# Editing a nanobody against a DUF6894 protein

The target is a DUF6894 domain-containing protein from Rhizobiaceae.

Target sequence: MTRYFFHICSRAERIEDREGADFNTLNAALDDARLAAREILAEDVRKGQVDETRMFEIVDESGRLVARMPFSDAIN

Starting nanobody, numbered sequentially along the chain: QVQLVESGGGLVQAGGSLRLSCAASGATFDIDLMTWFRQAPGKEREFVAAVNLEFGRTTYLPSVKGRFTISRDNAKNTVYLQMSSLKPEDTAVYYCGGVEANKVTIILDAEYWGQGTQVTVSS

Co-folded model of the target and the binder:
Amino acid sequence: MTRYFFHICSRAERIEDREGADFNTLNAALDDARLAAREILAEDVRKGQVDETRMFEIVDESGRLVARMPFSDAIN
Amino acid sequence: QVQLVESGGGLVQAGGSLRLSCAASGATFDIDLMTWFRQAPGKEREFVAAVNLEFGRTTYLPSVKGRFTISRDNAKNTVYLQMSSLKPEDTAVYYCGGVEANKVTIILDAEYWGQGTQVTVSS
Repeated sequence: MTRYFFHICSRAERIEDREGADFNTLNAALDDARLAAREILAEDVRKGQVDETRMFEIVDESGRLVARMPFSDAIN
Repeated sequence: QVQLVESGGGLVQAGGSLRLSCAASGATFDIDLMTWFRQAPGKEREFVAAVNLEFGRTTYLPSVKGRFTISRDNAKNTVYLQMSSLKPEDTAVYYCGGVEANKVTIILDAEYWGQGTQVTVSS
């Protein structure tokens, strides 16, 4: 189990994930990030506020950047 | 194709400083993140630093934060790693890597990376 943090980054801002979540593999963390991105995009659509530049920066508990996932890729 | 060429490595005393360069050439228009990795003999490659080329945001391995600074010169398609307060454990081959925008990327599997430059820190 490794804890990963899912920071939301965009042109305008960085929203840090201070809680994180534990996963057995990085691929499992990426699968969860994809689902979370879909939920966030759905909420943005309801609010009429879509930021095309958003992505997850996925960081491990040692502070290493281990993956990036553009929100746009979550709906492909 | 994107080509990355590292330079600036060498032998330096502990506590010293060194500046690495990574020159990018070719079809670089889709690259939005530049990274530095390192690999010591007998060890796995590890992430060191990254800079987002559009927003300028940086990320560092905690053990180098405050000692290393990643920066860029977009006009020259060049990224730098300024290393200070070097320690023997920083000894490694340093590689730069490039990540395409709009793709899910596992950072250690960066699509483009160079051949590396040796950094040796003596006691």

All structures and binding effects described here are computed, and none has been measured.

## Step 1: I107V

In the binder's CDR3 loop, Ile107 rests against target Leu65, Val66 and Ala67 and forms a backbone-to-backbone hydrogen bond with Val66. According to the prediction, I107V binds worse than the starting design, which remains the reference, the best design so far.

The variant has no reliable pose to inspect. Valine is one carbon shorter, so it may cover this hydrophobic patch less fully.

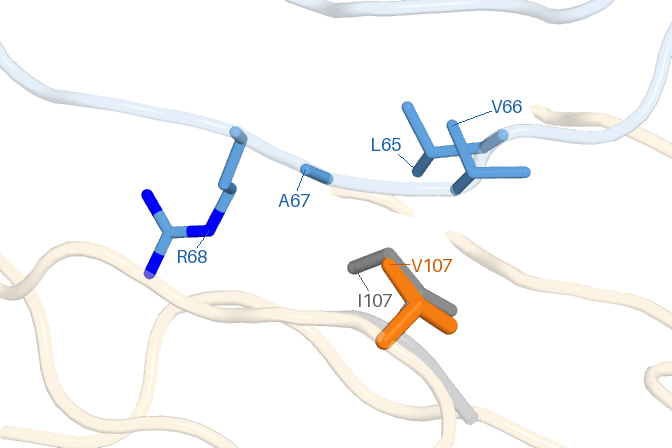
I107V beside target Leu65, Val66, Ala67 and Arg68, with the old side chain in gray, the new one in orange and target residues in blue. Dashes in these pictures mark polar contacts in a single prediction; the discussion ignores those that don't recur across predictions.

## Step 2: I107R

The same isoleucine, lying along target residues 65 to 67, now becomes arginine. The result is a weaker predicted binder than the reference, and the substitution is dropped.

Again the model cannot place the binder with confidence. A positive charge probably suits a nonpolar patch poorly, especially one flanked by target Arg64 and Arg68.

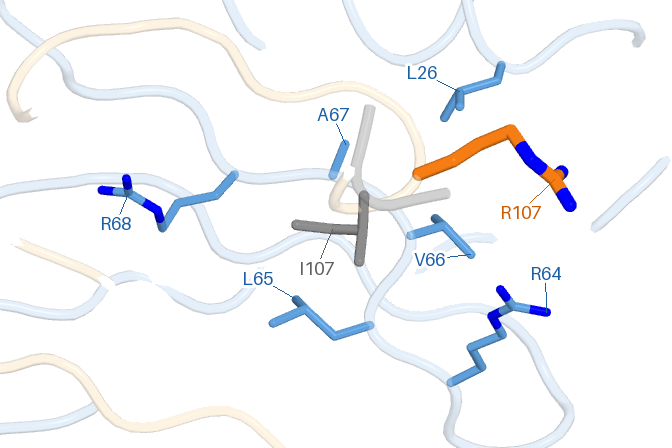
I107R with target Leu26 and the stretch from Arg64 to Arg68.

## Step 3: L33I+F55Y+T59V+A101Y

Binder Leu33 in CDR1 leans on target Arg68, which Ala101 in CDR3 only grazes. In CDR2, Phe55 sits against target Arg11 and Thr53, while Thr59 brushes target Glu57 and Leu65. Once these substitutions are introduced, the predicted interaction weakens, so the reference stands.

With no dependable pose, the cause is unclear. The bulk added at position 101 is one candidate, but none of the four is tested alone.

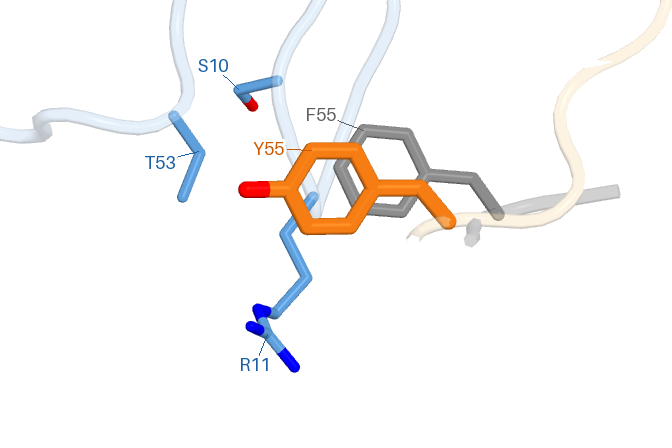
F55Y with target Ser10, Arg11 and Thr53.

## Step 4: R57S

Binder Arg57 in CDR2 makes only glancing contact with target Cys9, Ser10, Glu13, Arg14 and Glu57. Set against the reference, R57S shows superior predicted binding and takes its place.

The serine just skims target Glu57. Nearby, binder Phe55 gains packing against target Cys9 and Met55, while binder Leu33 loses its contact with Arg68. Removing a long, loosely engaged side chain may let CDR2 settle closer, and may ease repulsion from target Arg11 and Arg14.

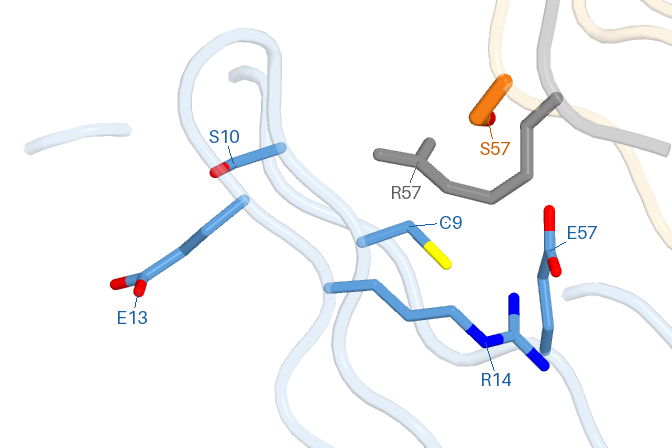
R57S with target Cys9, Ser10, Glu13, Arg14 and Glu57.

## Step 5: K103D+I107V

Lys103 in CDR3 lightly touches target Arg68 and Pro70, and binder Ile107 still lies along target residues 65 to 67. The double variant is predicted to bind worse than the reference and is set aside.

No trustworthy pose emerges. I107V was already unfavorable alone, so this says little about aspartate at 103.

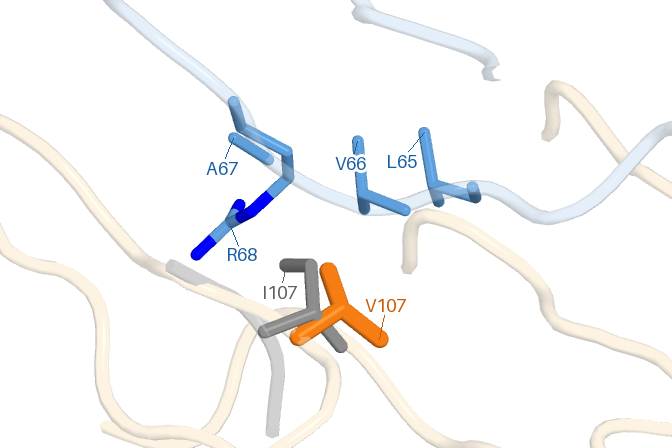
I107V with target Leu65, Val66, Ala67 and Arg68.

## Step 6: E54D+T105S+I107L

Glu54 in CDR2 forms a salt bridge with target Arg11. In CDR3, Thr105 pairs its backbone with that of target Arg68, and Ile107 covers target residues 65 to 67. This combination is a stronger predicted binder and becomes the reference.

Asp54 trades the salt bridge for a hydrogen bond to Arg11 involving the backbone. Ser105 and Leu107 keep their backbone pairing, and the leucine packs against Leu65 and Val66. Unlike valine, leucine preserves isoleucine's hydrophobic volume, which may be why it fits, though the gain cannot be assigned to one substitution.

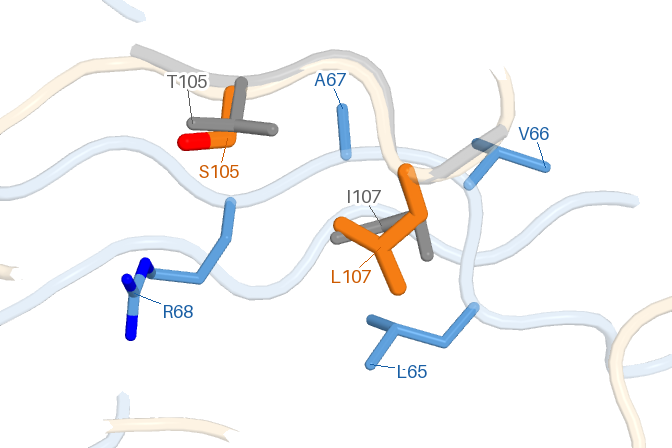
I107L and T105S with target Leu65, Val66, Ala67 and Arg68.

## Step 7: D32G+N102D

Asp32 in CDR1 makes a salt bridge with target Arg68, while Asn102 in CDR3 sits loosely by target Pro70 and Asp73. With both replaced, the modelled interaction weakens sharply, and neither change is kept.

The pose is uncertain, but either substitution could hurt. Glycine cannot form the salt bridge, and Asp102 would put a negative charge near target Asp73.

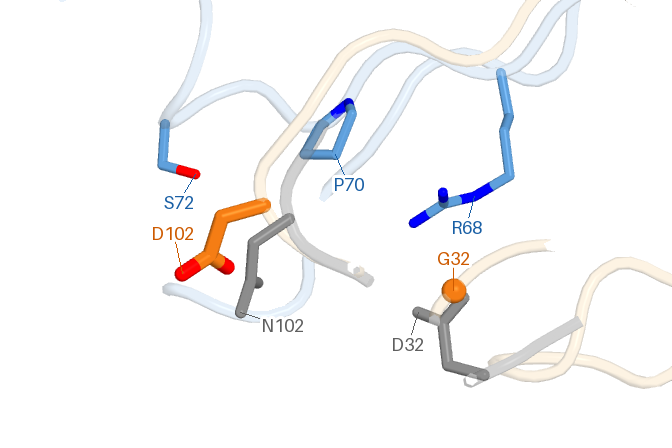
N102D and D32G with target Arg68, Pro70 and Ser72.

## Step 8: F55L

Binder Phe55 now nestles against target Ser10, Arg11, Thr53 and Met55. In predicted binding, F55L is about indistinguishable from the reference, which keeps its phenylalanine.

Leucine retains the contacts with Ser10 and Arg11 and gives up the others. An aromatic ring appears unnecessary here.

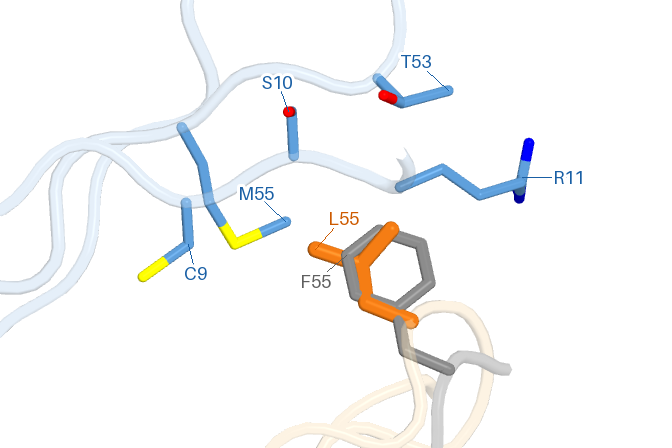
F55L with target Cys9, Ser10, Arg11, Thr53 and Met55.

## Step 9: F55H+I106V

Binder Phe55, in that same patch, is replaced together with CDR3 residue Ile106, which contacts the target's helical Leu26 and Leu30. According to the prediction, the variant binds far worse than the reference, and it is discarded.

There is no convincing pose. Histidine may be too polar for its site, or valine too short to reach the helix, and the pairing leaves both possibilities open.

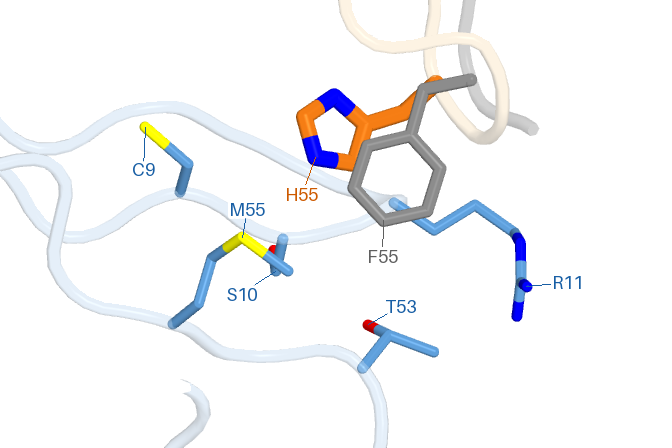
F55H with target Cys9, Ser10, Arg11, Thr53 and Met55.

## Step 10: S105K+L107N

Binder Ser105 and Leu107 pair their backbones with target Arg68 and Val66, respectively, and the leucine also packs against Leu65 and Val66. The variant is a much weaker predicted binder, so the reference is unchanged.

The model finds no settled pose. Asparagine would put a polar amide on the hydrophobic patch, consistent with the apparent preference for isoleucine or leucine there. Lysine could also be repelled by target Arg68.

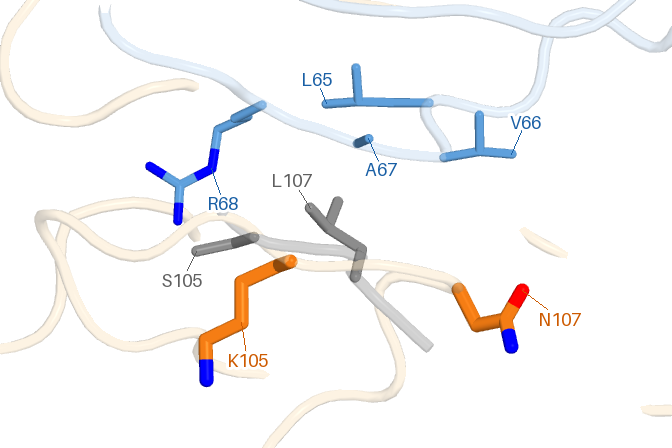
L107N and S105K with target Leu65, Val66, Ala67 and Arg68.

## Step 11: V104T+I106E

In CDR3, Val104 rests on target Leu30, Met69 and Asp73, and Ile106 on target Leu26 and Leu30. Once both substitutions are introduced, the predicted interaction strengthens, giving a new reference.

Thr104 stays against Met69 and adds hydrogen bonding to Asp73, through both side chain and backbone. Glu106 still lies against both leucines, presumably using its nonpolar stem, and binder Lys103 gains a backbone hydrogen bond with Arg68. Threonine plausibly helps by offering the aspartate a hydroxyl within a valine-like shape, but its effect is not isolated.

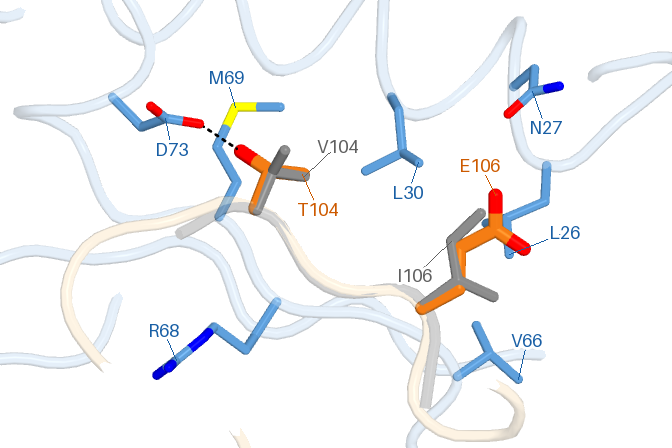
V104T and I106E with target Leu26, Asn27, Leu30, Val66, Arg68, Met69 and Asp73.

## Step 12: F55L+V99L+A101K+A110Q

Binder Phe55 contacts target Ser10, Arg11, Thr53 and Met55. In CDR3, Val99 and Ala101 only graze target Arg68, and Ala110 has no lasting contact. Compared with the reference, the variant's computed binding is superior, and all four substitutions carry forward.

Leu55 packs against target Cys9, Ser10, Arg11 and Met55, Leu99 reaches Arg68, and framework residue Leu61 picks up target Arg64. Lys101 stays marginal and Gln110 makes no steady contact. Since F55L alone was neutral earlier, the longer reach at 99 is a reasonable but untested explanation.

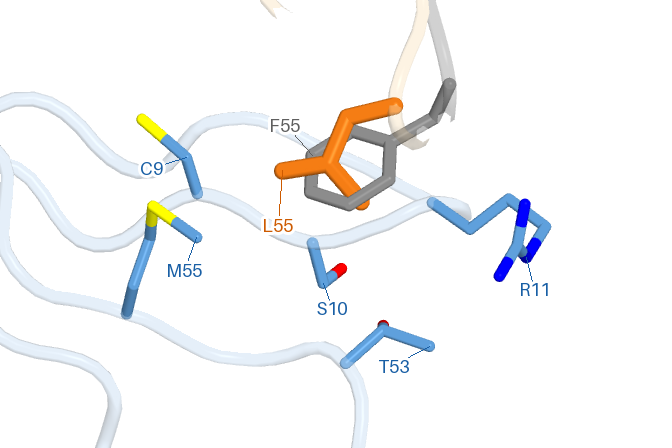
F55L with target Cys9, Ser10, Arg11, Thr53 and Met55.

## Step 13: N102G+E111D

Asn102 in CDR3 brushes target Pro70, Ser72 and Asp73, while Glu111 in the same loop has no steady partner on the target. The variant is predicted to bind better and becomes the reference.

Gly102 remains at the fringe of Pro70 and Asp73, and Asp111 is still uninvolved, so the contacts do not explain the gain. Glycine may allow the loop a more comfortable turn.

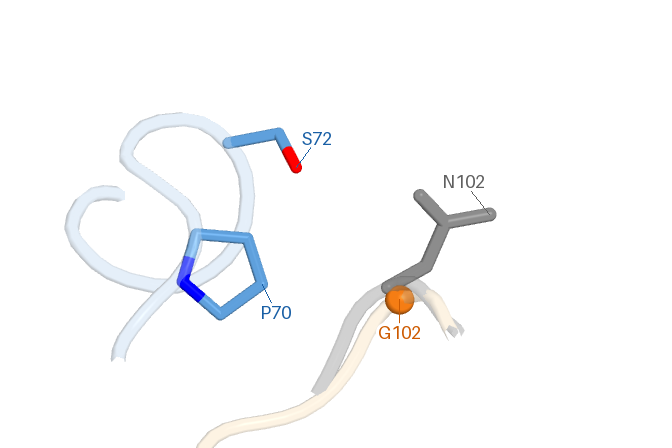
N102G with target Pro70 and Ser72.

## Step 14: T59Y

Binder Thr59 in CDR2 now hydrogen-bonds to target Glu57. T59Y is a comparable predicted binder to the reference and is not adopted.

The tyrosine hydrogen-bonds to target Arg14 and Glu57 and packs against target Glu57, Val59 and Leu65. Binder Asn52 and Ser57 also bond to Glu57, and binder Leu33 meets Leu65, but binder Asp54 loses its bond to Arg11. That loss may offset the additions. More contacts need not mean better predicted binding.

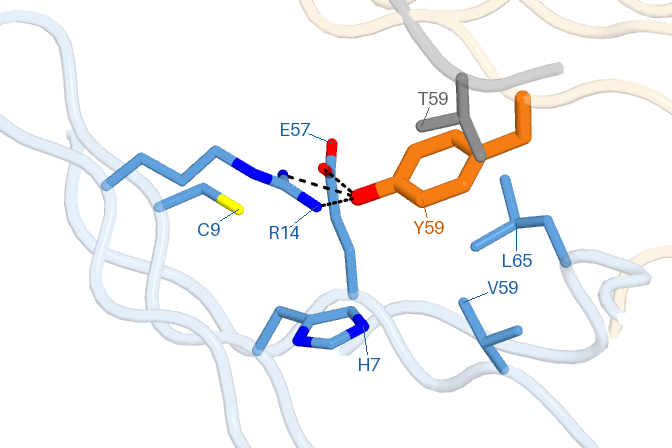
T59Y with target His7, Cys9, Arg14, Glu57, Val59 and Leu65.

## Step 15: L99Y+T104R

Binder Leu99 leans on target Arg68, and Thr104 sits against target Met69 while hydrogen-bonding to Asp73. With these substitutions, the computed interaction weakens greatly, and the reference stays.

No reliable pose is available. Both replacements are bulkier and may crowd the interface. Arginine could in principle pair with Asp73, but it may not fit where threonine does.

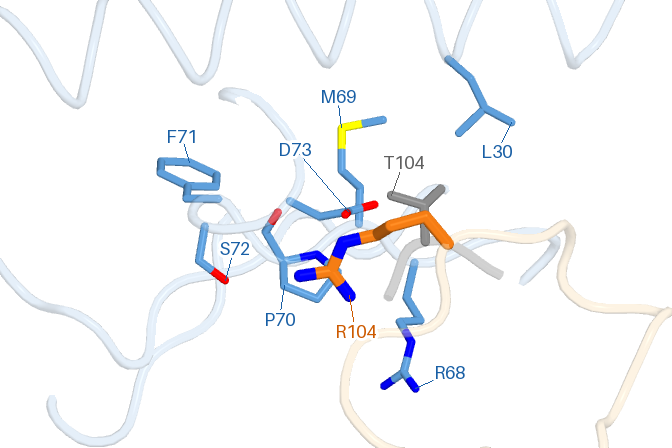
T104R, laid onto the earlier design's pose, with target Leu30 and Arg68 through Asp73.

## Step 16: G102S+K103A

Binder Gly102 lies lightly against target Pro70 and Asp73, and Lys103 has a backbone hydrogen bond with target Arg68. Set against the reference, the variant's predicted binding is far inferior, so it is dropped.

Ser102 and Ala103 keep those same contacts, although binder Asp54 loses its bond to target Arg11. This hardly accounts for so large a fall. Replacing glycine may strain the loop, or the lysine may matter in a way the contacts miss.

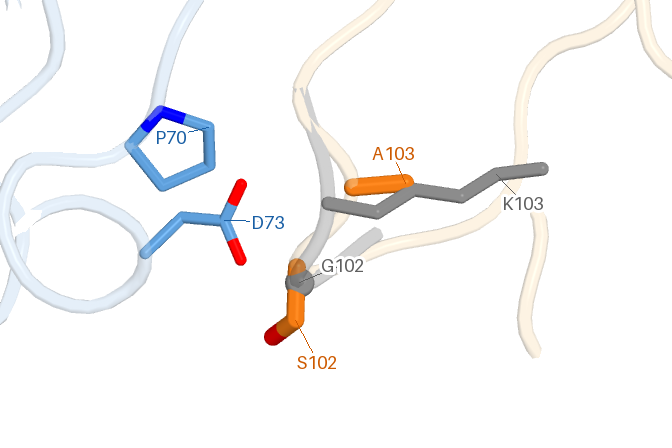
K103A and G102S with target Pro70 and Asp73.

## Step 17: L55Y+T104I

Binder Leu55 packs against target Cys9, Ser10, Arg11 and Met55, while Thr104 touches target Met69 and hydrogen-bonds to Asp73. According to the prediction, this variant binds far worse than the reference and is not kept.

Tyr55 swaps Cys9 for Thr53 and hydrogen-bonds to that residue's backbone, and binder Leu33 regains Arg68. Ile104 packs against Leu30, Met69 and Asp73, but the hydrogen bonding to Asp73 disappears, as does the bond from binder Lys103 to Arg68. Losing these polar links, which arrived in step 11, is a likely cause, though tyrosine may share the blame.

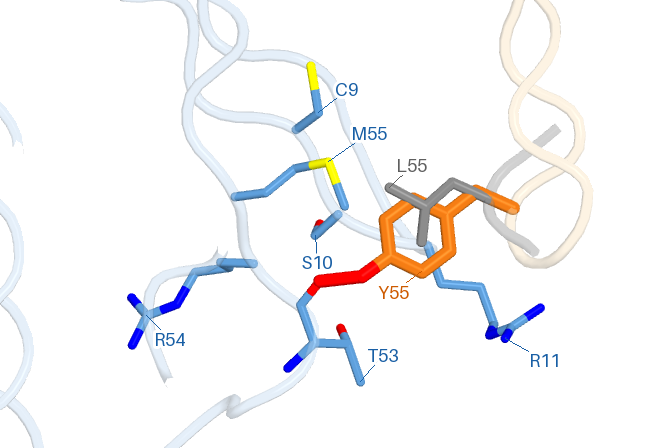
L55Y with target Cys9, Ser10, Arg11, Thr53, Arg54 and Met55.

## The final design

The best design overall comes from step 13 and is predicted to bind far better than the start, with a confidently modelled interface. It carries E54D+F55L+R57S+V99L+A101K+N102G+V104T+T105S+I106E+I107L+A110Q+E111D.

Final sequence: QVQLVESGGGLVQAGGSLRLSCAASGATFDIDLMTWFRQAPGKEREFVAAVNLDLGSTTYLPSVKGRFTISRDNAKNTVYLQMSSLKPEDTAVYYCGGLEKGKTSELLDQDYWGQGTQVTVSS

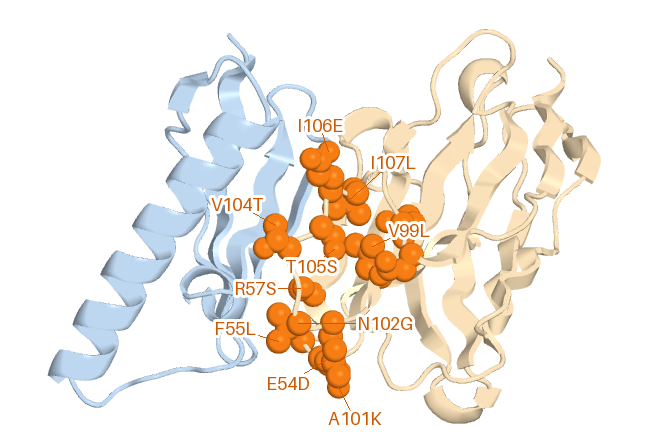
The whole final complex, with the target in pale blue, the binder in pale orange and side chains that differ from the start as orange spheres.

## What this target wants

The predictions favor a CDR3 that runs along target residues 65 to 69, with backbone pairing from binder 105 to Arg68 and from 107 to Val66. Position 107 does best with leucine or isoleucine. Serine or threonine serves at 105, and threonine at 104 can both pack against Met69 and bond to Asp73. Glutamate is accommodated at 106 beside target Leu26, and the best design has glycine at 102.

Target Arg68 is a hub, also engaging binder Asp32 through a salt bridge, Leu99 through packing, and Glu100 and Lys103 through backbone hydrogen bonds.

In CDR2, the predictions favor leucine or phenylalanine at 55 and a small serine at 57, with Asp54 bonding to target Arg11 and Thr59 to target Glu57. Framework residues Phe47 and Pro62 cover target residues 63 to 65.

The clearest things to avoid are valine or arginine at 107 and arginine at 57, each predicted to be less favorable in a single-residue comparison. Other warnings come only from combined substitutions and are less certain: removing Asp32, replacing Gly102 or Lys103, putting tyrosine or histidine at 55, and using tyrosine at 99, larger residues at 104, lysine at 105 or asparagine at 107.